Researcher: The target is a NUDIX domain-containing protein from Clostridia: MVQVAFYDRAEDSVYKFAVIGAKKDGRWLLCRHGKRNTWECPGGHREAGERIEDTAKRELFEETGAETYVLHPVCAYSCMRNGGEASFGMLYFAQIESLGILPDYEIAEVKCFDELPKEREFWTYPDIQPYLIEKLDSFIEKGLAKE

The starting nanobody, numbered sequentially, is: DVQLVESGGGLVQAGGSLRLSCAASGFTSSSPLMYWGRQAPGKGREWVSGIWLPSGRTAYASSVKGRFTISRDNAKNTLYLQMNNLKPEDTALYYCVKYVDDYLGSGATVGTVDYWGQGTQVTVSS

A model of the two together, with the target as the first chain:
């Protein structure tokens, strides 16, 4: 079981990954890896020389082909298995205006969803990303970003 | 204010090589992405290759991997595409793209794709 916790933020050097909850036309935009039947938010690990925001921009492009957007930092989060060390990510919210060509990487499909299924078999990260969506719903409700 | 000018296209025999250049001016953006795209007549746009500034990570479409090499000279603000072992199916208008971003007072970032140049024609004869 993975435990998720949220924080206002952390030092940039702590973040190992970025995850972007993306919406277009009021709907959640998710991606599916070509070797999977599951869905996930765009995101991935930080590479050498990147600030975590650079990671978010890169992963958003690579995994959706987004061309115009507004990217909001939301919060830090941690993932921890029982007895293990926590790893930290930065959660973003992106309001996508337009998409371009999906780059020829590992993502086979990008799709919009009006509502996100709660079934574990839908999610690539069922113990993590549903909780990120709940956090994003709260962020959007407070009016800190436009859908 | 931002200009992208592609050059280096031309007519080349199959198996040959060309080096494309994209000179960028009029921007100071820290945006991490530049890429090459192409469009053959009557077809949609195709992503070809990209490079990420902070890491220097490069990526290539499967159709060109192993034949094309992207690079960037930050001092000259110029993006390059070395194209080797060219094939007739590489015939297209090649263009470069830069993402730009701007920070809002709220801490959010507006990102836009951006600044398509006029392109440079590559024609590969069989």
């Amino acid at each position: 079981m993975v435990q998720v916790a949220f924080y206002d933020r952390a030092e940039d050097s702590v973040y190992k990954f970025a995850v972007i909850g993306a919406k277009k036309d009021g709907r959640w935009l998710l991606c599916r890896h070509g070797k999977r039947n599951t869905w996930e938010c765009p995101g991935g690990h930080r590479e050498a020389g990147e600030r975590i925001e650079d990671t978010a921009k890169r992963e958003l492009f690579e995994e959706t082909g987004a061309e115009t957007y507004v990217l909001h930092p939301v919060c830090a989060y941690s993932c921890m298995r029982n007895g293990g060390e926590a790893s930290f990510g930065m959660l973003y919210f992106a309001q996508i205006e337009s998409l371009g060509i999906l780059p020829d990487y590992e993502i086979a499909e990008v799709k919009c969803f009006d509502e996100l299924p709660k079934e574990r078999e839908f999610w690539t990260y069922p113990d993590i990303q549903p909780y990120l969506i709940e956090k994003l719903d709260s962020f959007i409700e407070k009016g800190l970003a436009k859908e | 204010d931002v200009q992208l000018v592609e050059s280096g296209g031309g007519l080349v025999q199959a198996g040959g090589s060309l080096r494309l250049s994209c000179a960028a001016s009029g921007f100071t953006s820290s945006s991490p992405l530049m890429y090459w795209g192409r469009q053959a007549p009557g077809k949609g746009r195709e992503w070809v290759s990209g490079i990420w500034l902070p890491s220097g990570r490069t990526a290539y479409a499967s159709s060109v991997k192993g034949r094309f090499t992207i690079s960037r000279d930050n001092a000259k603000n110029t993006l390059y595409l070395q194209m080797n072992n060219l094939k007739p199916e590489d015939t297209a208008l090649y263009y470069c793209v830069k993402y730009v971003d701007d920070y809002l007072g709220s801490g959010a970032t507006v990102g836009t794709v951006d600044y398509w140049g006029q392109g440079t024609q590559v024609t590969v004869s069989s």

Modeller: All structures and binding outcomes here are computed, not measured.

Researcher: What happens on changing the binder's threonine 109 to tyrosine and valine 113 to tyrosine?

Modeller: Predicted affinity decreases. These CDR3 residues originally pair backbones with target Leu71 and Glu67, and Thr109 hydrogen-bonds to target Glu53. Bulky rings may disturb that pairing, but the variant has no reliable pose.

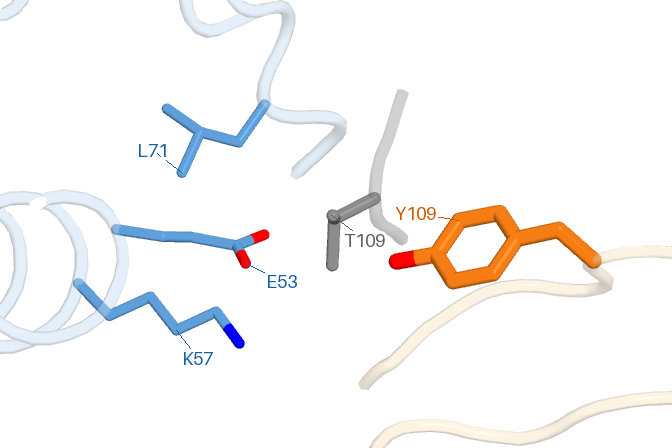
Threonine 109 to tyrosine on the parent's pose near target Glu53, Lys57 and Leu71, with old side chains gray, new orange and target blue. In every panel, a dashed line is a polar contact in that particular model; the discussion ignores those that don't recur across predictions.

Researcher: And proline 54 to serine, in CDR2?

Modeller: It is predicted to impair binding. Proline rests against target Gly49, Glu50 and Asp54. Serine's placement is uncertain, leaving the cause unclear.

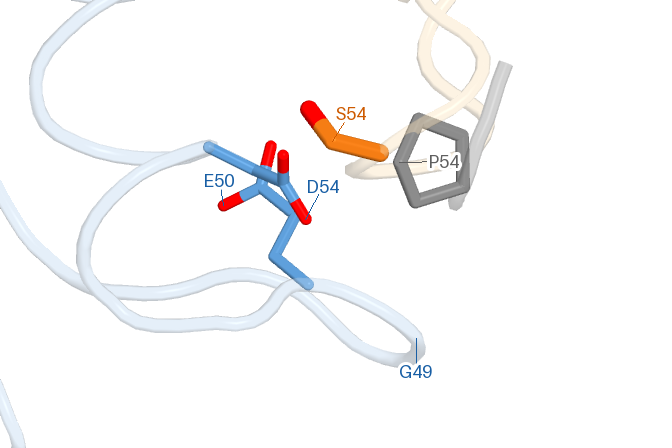
Proline 54 to serine on the parent's pose, near target Gly49, Glu50 and Asp54.

Researcher: What about tyrosine 103 to asparagine, in CDR3?

Modeller: This variant is expected to be a weaker binder. Tyr103 has no persistent target contact and the new pose is unreliable, so contacts offer no explanation.

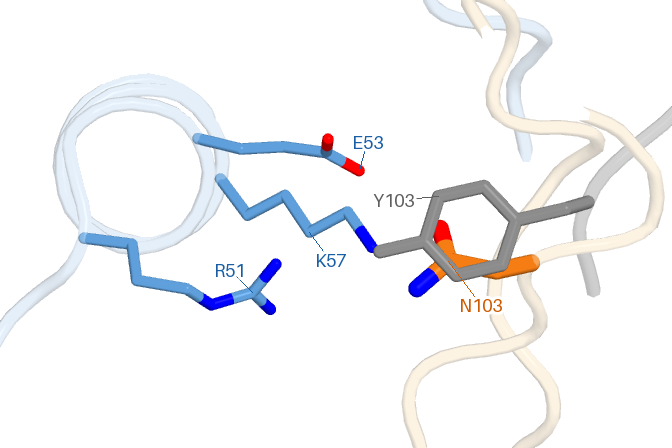
Tyrosine 103 to asparagine, with target Arg51, Glu53 and Lys57.

Researcher: Arginine 57 to isoleucine, with alanine 108 to phenylalanine?

Modeller: That is a predicted loss. Isoleucine cannot form the salt bridges that CDR2's Arg57 makes with target Glu47 and Glu62, while phenylalanine adds bulk where Ala108 meets target His72. Either could matter; no dependable pose emerges.

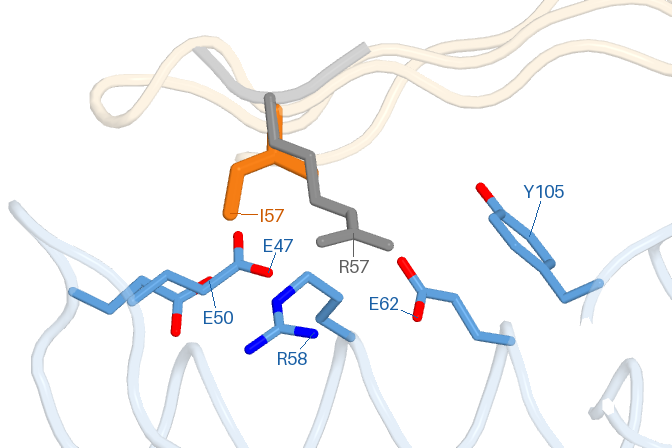
Arginine 57 to isoleucine on the parent's pose, near target Glu47, Arg58 and Glu62.

Researcher: Leucine 33 to phenylalanine, plus proline 54 to leucine?

Modeller: The modelled interaction gets weaker. Leu33 in CDR1 lies against target Phe61, and Pro54 against target Asp54 and its neighbours. Larger replacements might crowd these spots, though the pose is too uncertain to tell.

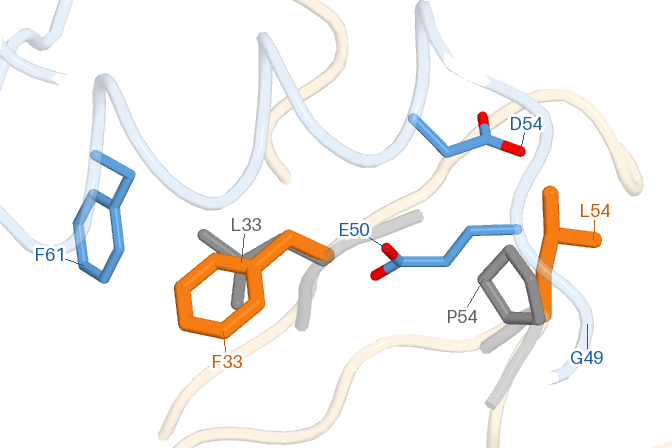
Leucine 33 to phenylalanine and proline 54 to leucine on the parent's pose, near target Gly49, Glu50, Asp54 and Phe61.

Researcher: How does glycine 111 to arginine fare?

Modeller: Predicted affinity increases. This CDR3 position keeps its backbone bond to target Tyr69, adds another hydrogen bond to it, and now packs against both it and target Glu67. The extra contact plausibly outweighs the nearby positive charge of target Lys57. This becomes the parent sequence.

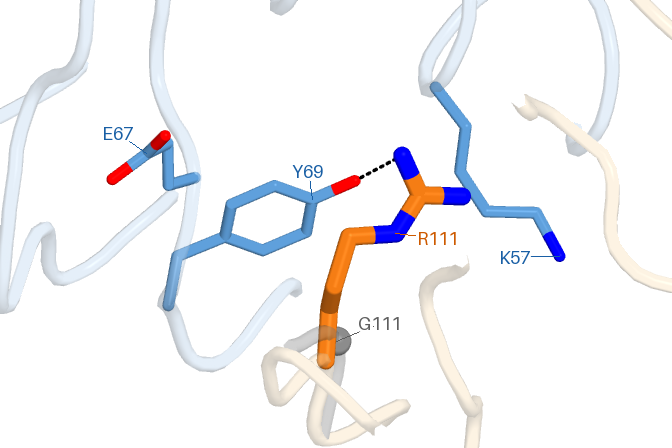
Glycine 111 to arginine, with target Lys57, Glu67 and Tyr69.

Researcher: Arginine 57 to histidine, with tyrosine 103 to arginine?

Modeller: Predicted binding is about the same. His57 replaces the salt bridges with a hydrogen bond to target Glu47. Arg103 trades a hydrogen bond to target Lys57 for a salt bridge with target Glu53, though Lys57 may repel it. These effects may cancel, and the parent sequence stays.

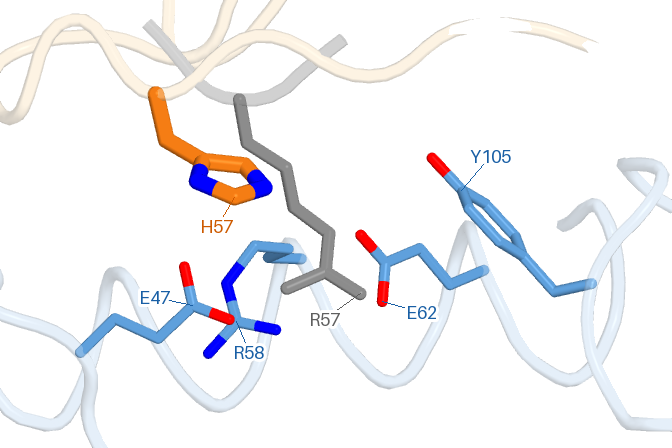
Arginine 57 to histidine, with target Glu47, Arg58 and Glu62.

Researcher: Proline 32 to tyrosine, together with aspartate 114 to proline?

Modeller: The pair brings a large predicted gain. Neither old residue holds a steady contact in the parent sequence. Tyr32 in CDR1 now lies against target Lys57 and hydrogen-bonds to target Tyr69. Pro114 in CDR3 packs against target Glu67 and Thr68, and removing a negative charge near that glutamate may help. The pose also shifts, and neither mutation can take sole credit. Both join the parent sequence.

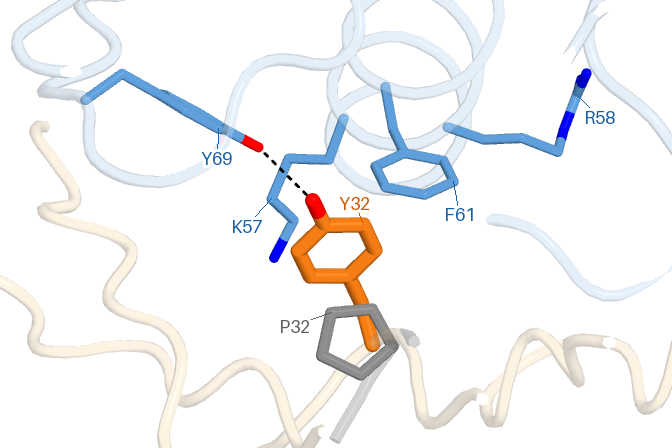
Proline 32 to tyrosine, with target Lys57, Arg58, Phe61 and Tyr69.

Researcher: Alanine 108 to isoleucine and threonine 112 to tyrosine?

Modeller: Predicted affinity decreases sharply. Ile108 loses alanine's contact with target Pro73. Tyr112 keeps the backbone bond to target Tyr69 and reaches target Glu53, Lys57 and Leu71, but binder Tyr103 loses its hydrogen bonds to target Arg51 and Glu53. The new ring may displace it.

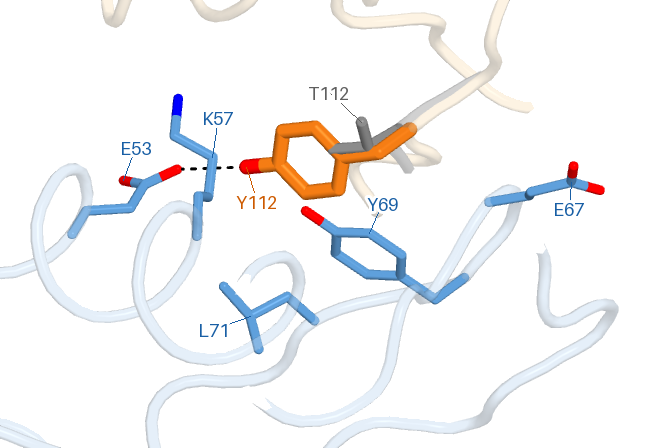
Threonine 112 to tyrosine, with target Glu53, Lys57, Tyr69 and Leu71.

Researcher: Tyrosine 103 to aspartate, with leucine 104 to tyrosine?

Modeller: The modelled interaction gets much weaker. Asp103 gives up tyrosine's bonds to target Arg51 and Glu53, perhaps because it is short and repelled by the glutamate. Leu104 only grazes target Val70, and its replacement finds no lasting contact.

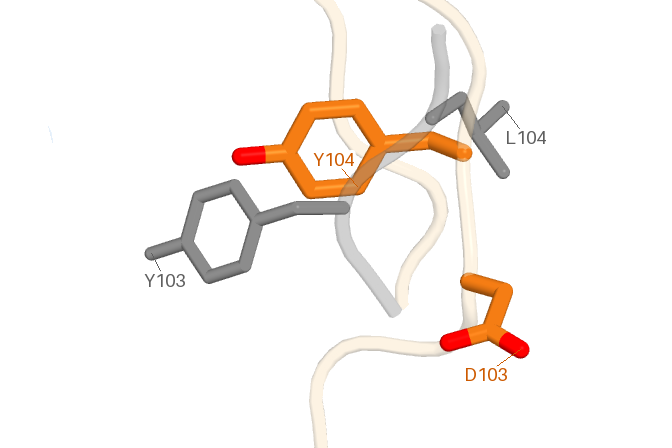
Tyrosine 103 to aspartate and leucine 104 to tyrosine, with the old binder laid onto the new pose.

Researcher: Valine 110 to phenylalanine, plus proline 114 to lysine?

Modeller: This is expected to be a much weaker binder. Phe110 retains the backbone bond to target Leu71 and spreads onto target Glu53 and Lys57, while binder Tyr103 loses its bond to target Arg51. Lys114 exchanges proline's packing for a salt bridge with target Glu67. Crowding or a looser loop could be responsible.

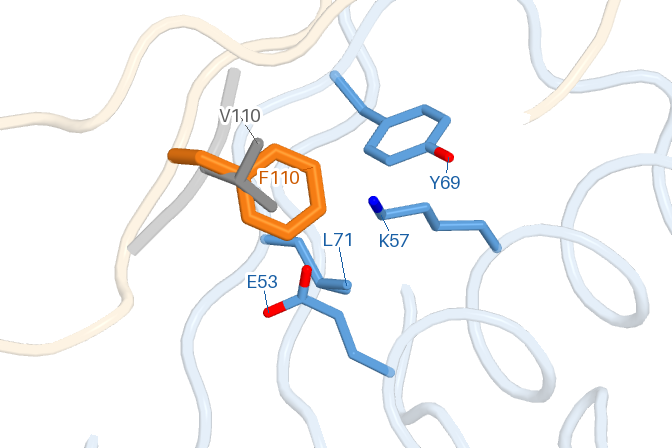
Valine 110 to phenylalanine, with target Glu53, Lys57, Tyr69 and Leu71.

Researcher: Arginine 57 to histidine, with tyrosine 99 to histidine?

Modeller: Predicted affinity is essentially unchanged, so the parent sequence stands. His99 in CDR3 preserves tyrosine's packing against target Phe61 and Glu67. His57 makes no stable contact, suggesting that arginine's salt bridges are dispensable, perhaps offset by repulsion from target Arg58.

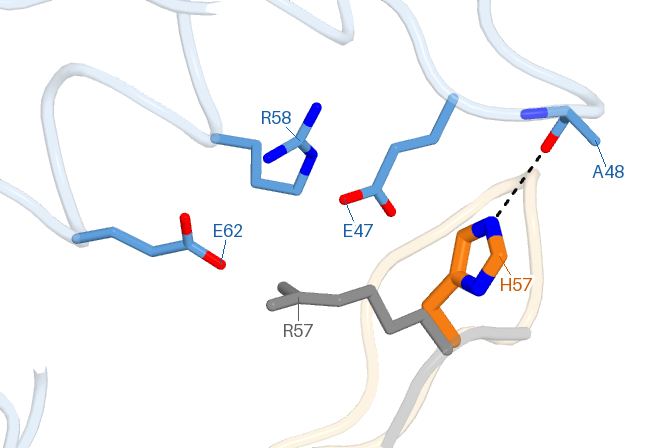
Arginine 57 to histidine, with target Glu47, Ala48, Arg58 and Glu62.

Researcher: Arginine 57 to isoleucine, with proline 114 to lysine?

Modeller: They are predicted to impair binding severely. Ile57 swaps salt bridges for packing against target Glu47 and Glu50, a polar setting for a greasy side chain. Lys114 loses target Thr68 and pairs with target Glu67, which binder Arg45 releases. Both mutations also appear in earlier predicted losses, but never alone.

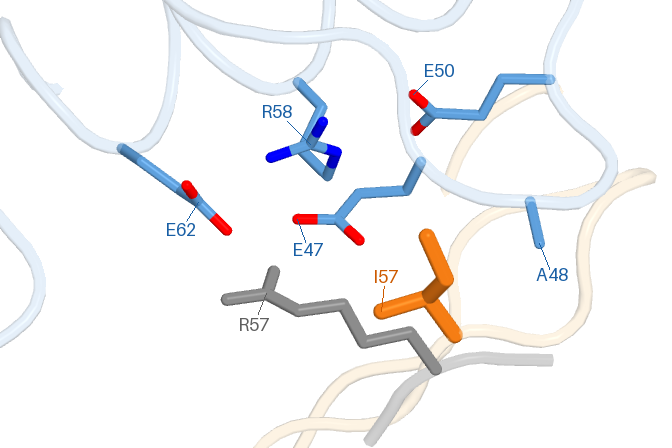
Arginine 57 to isoleucine, with target Glu47, Glu50, Arg58 and Glu62.

Researcher: Proline 54 to glycine?

Modeller: Predicted binding holds about level, and the mutation is not kept. Glycine loses proline's contact with target Asp54 and just brushes target Gly49. The ring seems unnecessary in this parent sequence, although serine gave a predicted loss in the starting one.

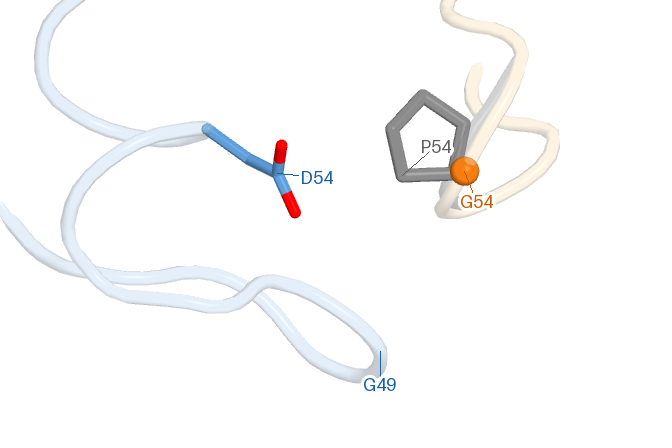
Proline 54 to glycine, with target Gly49 and Asp54.

Researcher: Arginine 57 to histidine, with tyrosine 99 to arginine?

Modeller: The result is a large predicted loss. His57 scarcely reaches target Arg58 and Glu62. Arg99 still packs against target Phe61 and Glu67, and adds a hydrogen bond to target Ala66's backbone. Since the His57 and His99 variant is tolerated, suspicion falls on Arg99, whose charge may suit the phenylalanine's surroundings poorly.

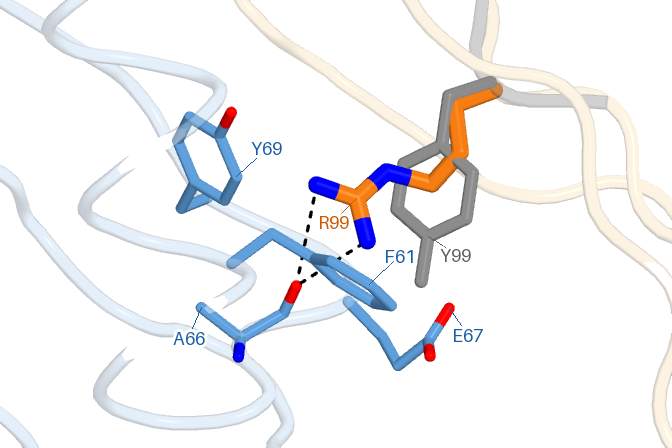
Tyrosine 99 to arginine, with target Phe61, Ala66, Glu67 and Tyr69.

Researcher: Which design is best overall?

Modeller: The one carrying proline 32 to tyrosine, glycine 111 to arginine and aspartate 114 to proline. It is expected to be a far stronger binder than the start, with a confidently modelled interface: DVQLVESGGGLVQAGGSLRLSCAASGFTSSSYLMYWGRQAPGKGREWVSGIWLPSGRTAYASSVKGRFTISRDNAKNTLYLQMNNLKPEDTALYYCVKYVDDYLGSGATVRTVPYWGQGTQVTVSS

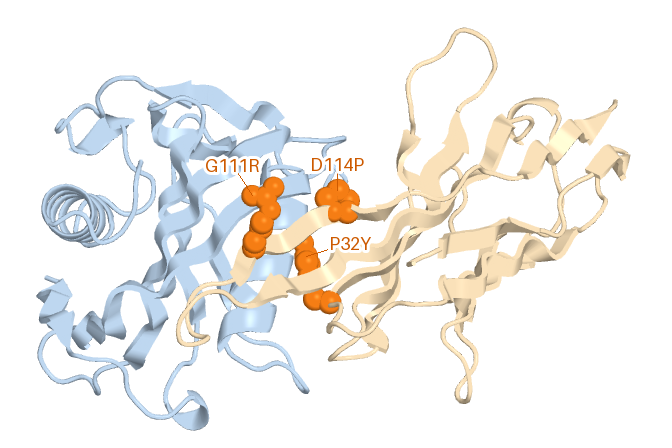
The final complex, target pale blue and binder pale orange, with changed side chains as orange spheres.

Researcher: What does this target want from a binder?

Modeller: The predictions favor aromatic and hydrophobic cover for target Phe61, supplied by binder Leu33, Tyr35, Trp47, Trp52 and Tyr99, with histidine also tolerated at 99. Binder Tyr32 and Asp101 engage target Lys57, while Tyr103 reaches target Arg51 and Glu53.

They also favor CDR3 running along the target's strand, with compact Val110 and Thr112 pairing backbones with target Leu71 and Tyr69, and Pro114 against target Glu67 and Thr68. In the shifted pose, binder Arg111 forms a salt bridge with target Glu97.

On mostly paired evidence, they disfavor added bulk at binder positions 108, 109, 110, 112 and 113, short polar residues at 103, isoleucine at 57, arginine at 99 and lysine at 114.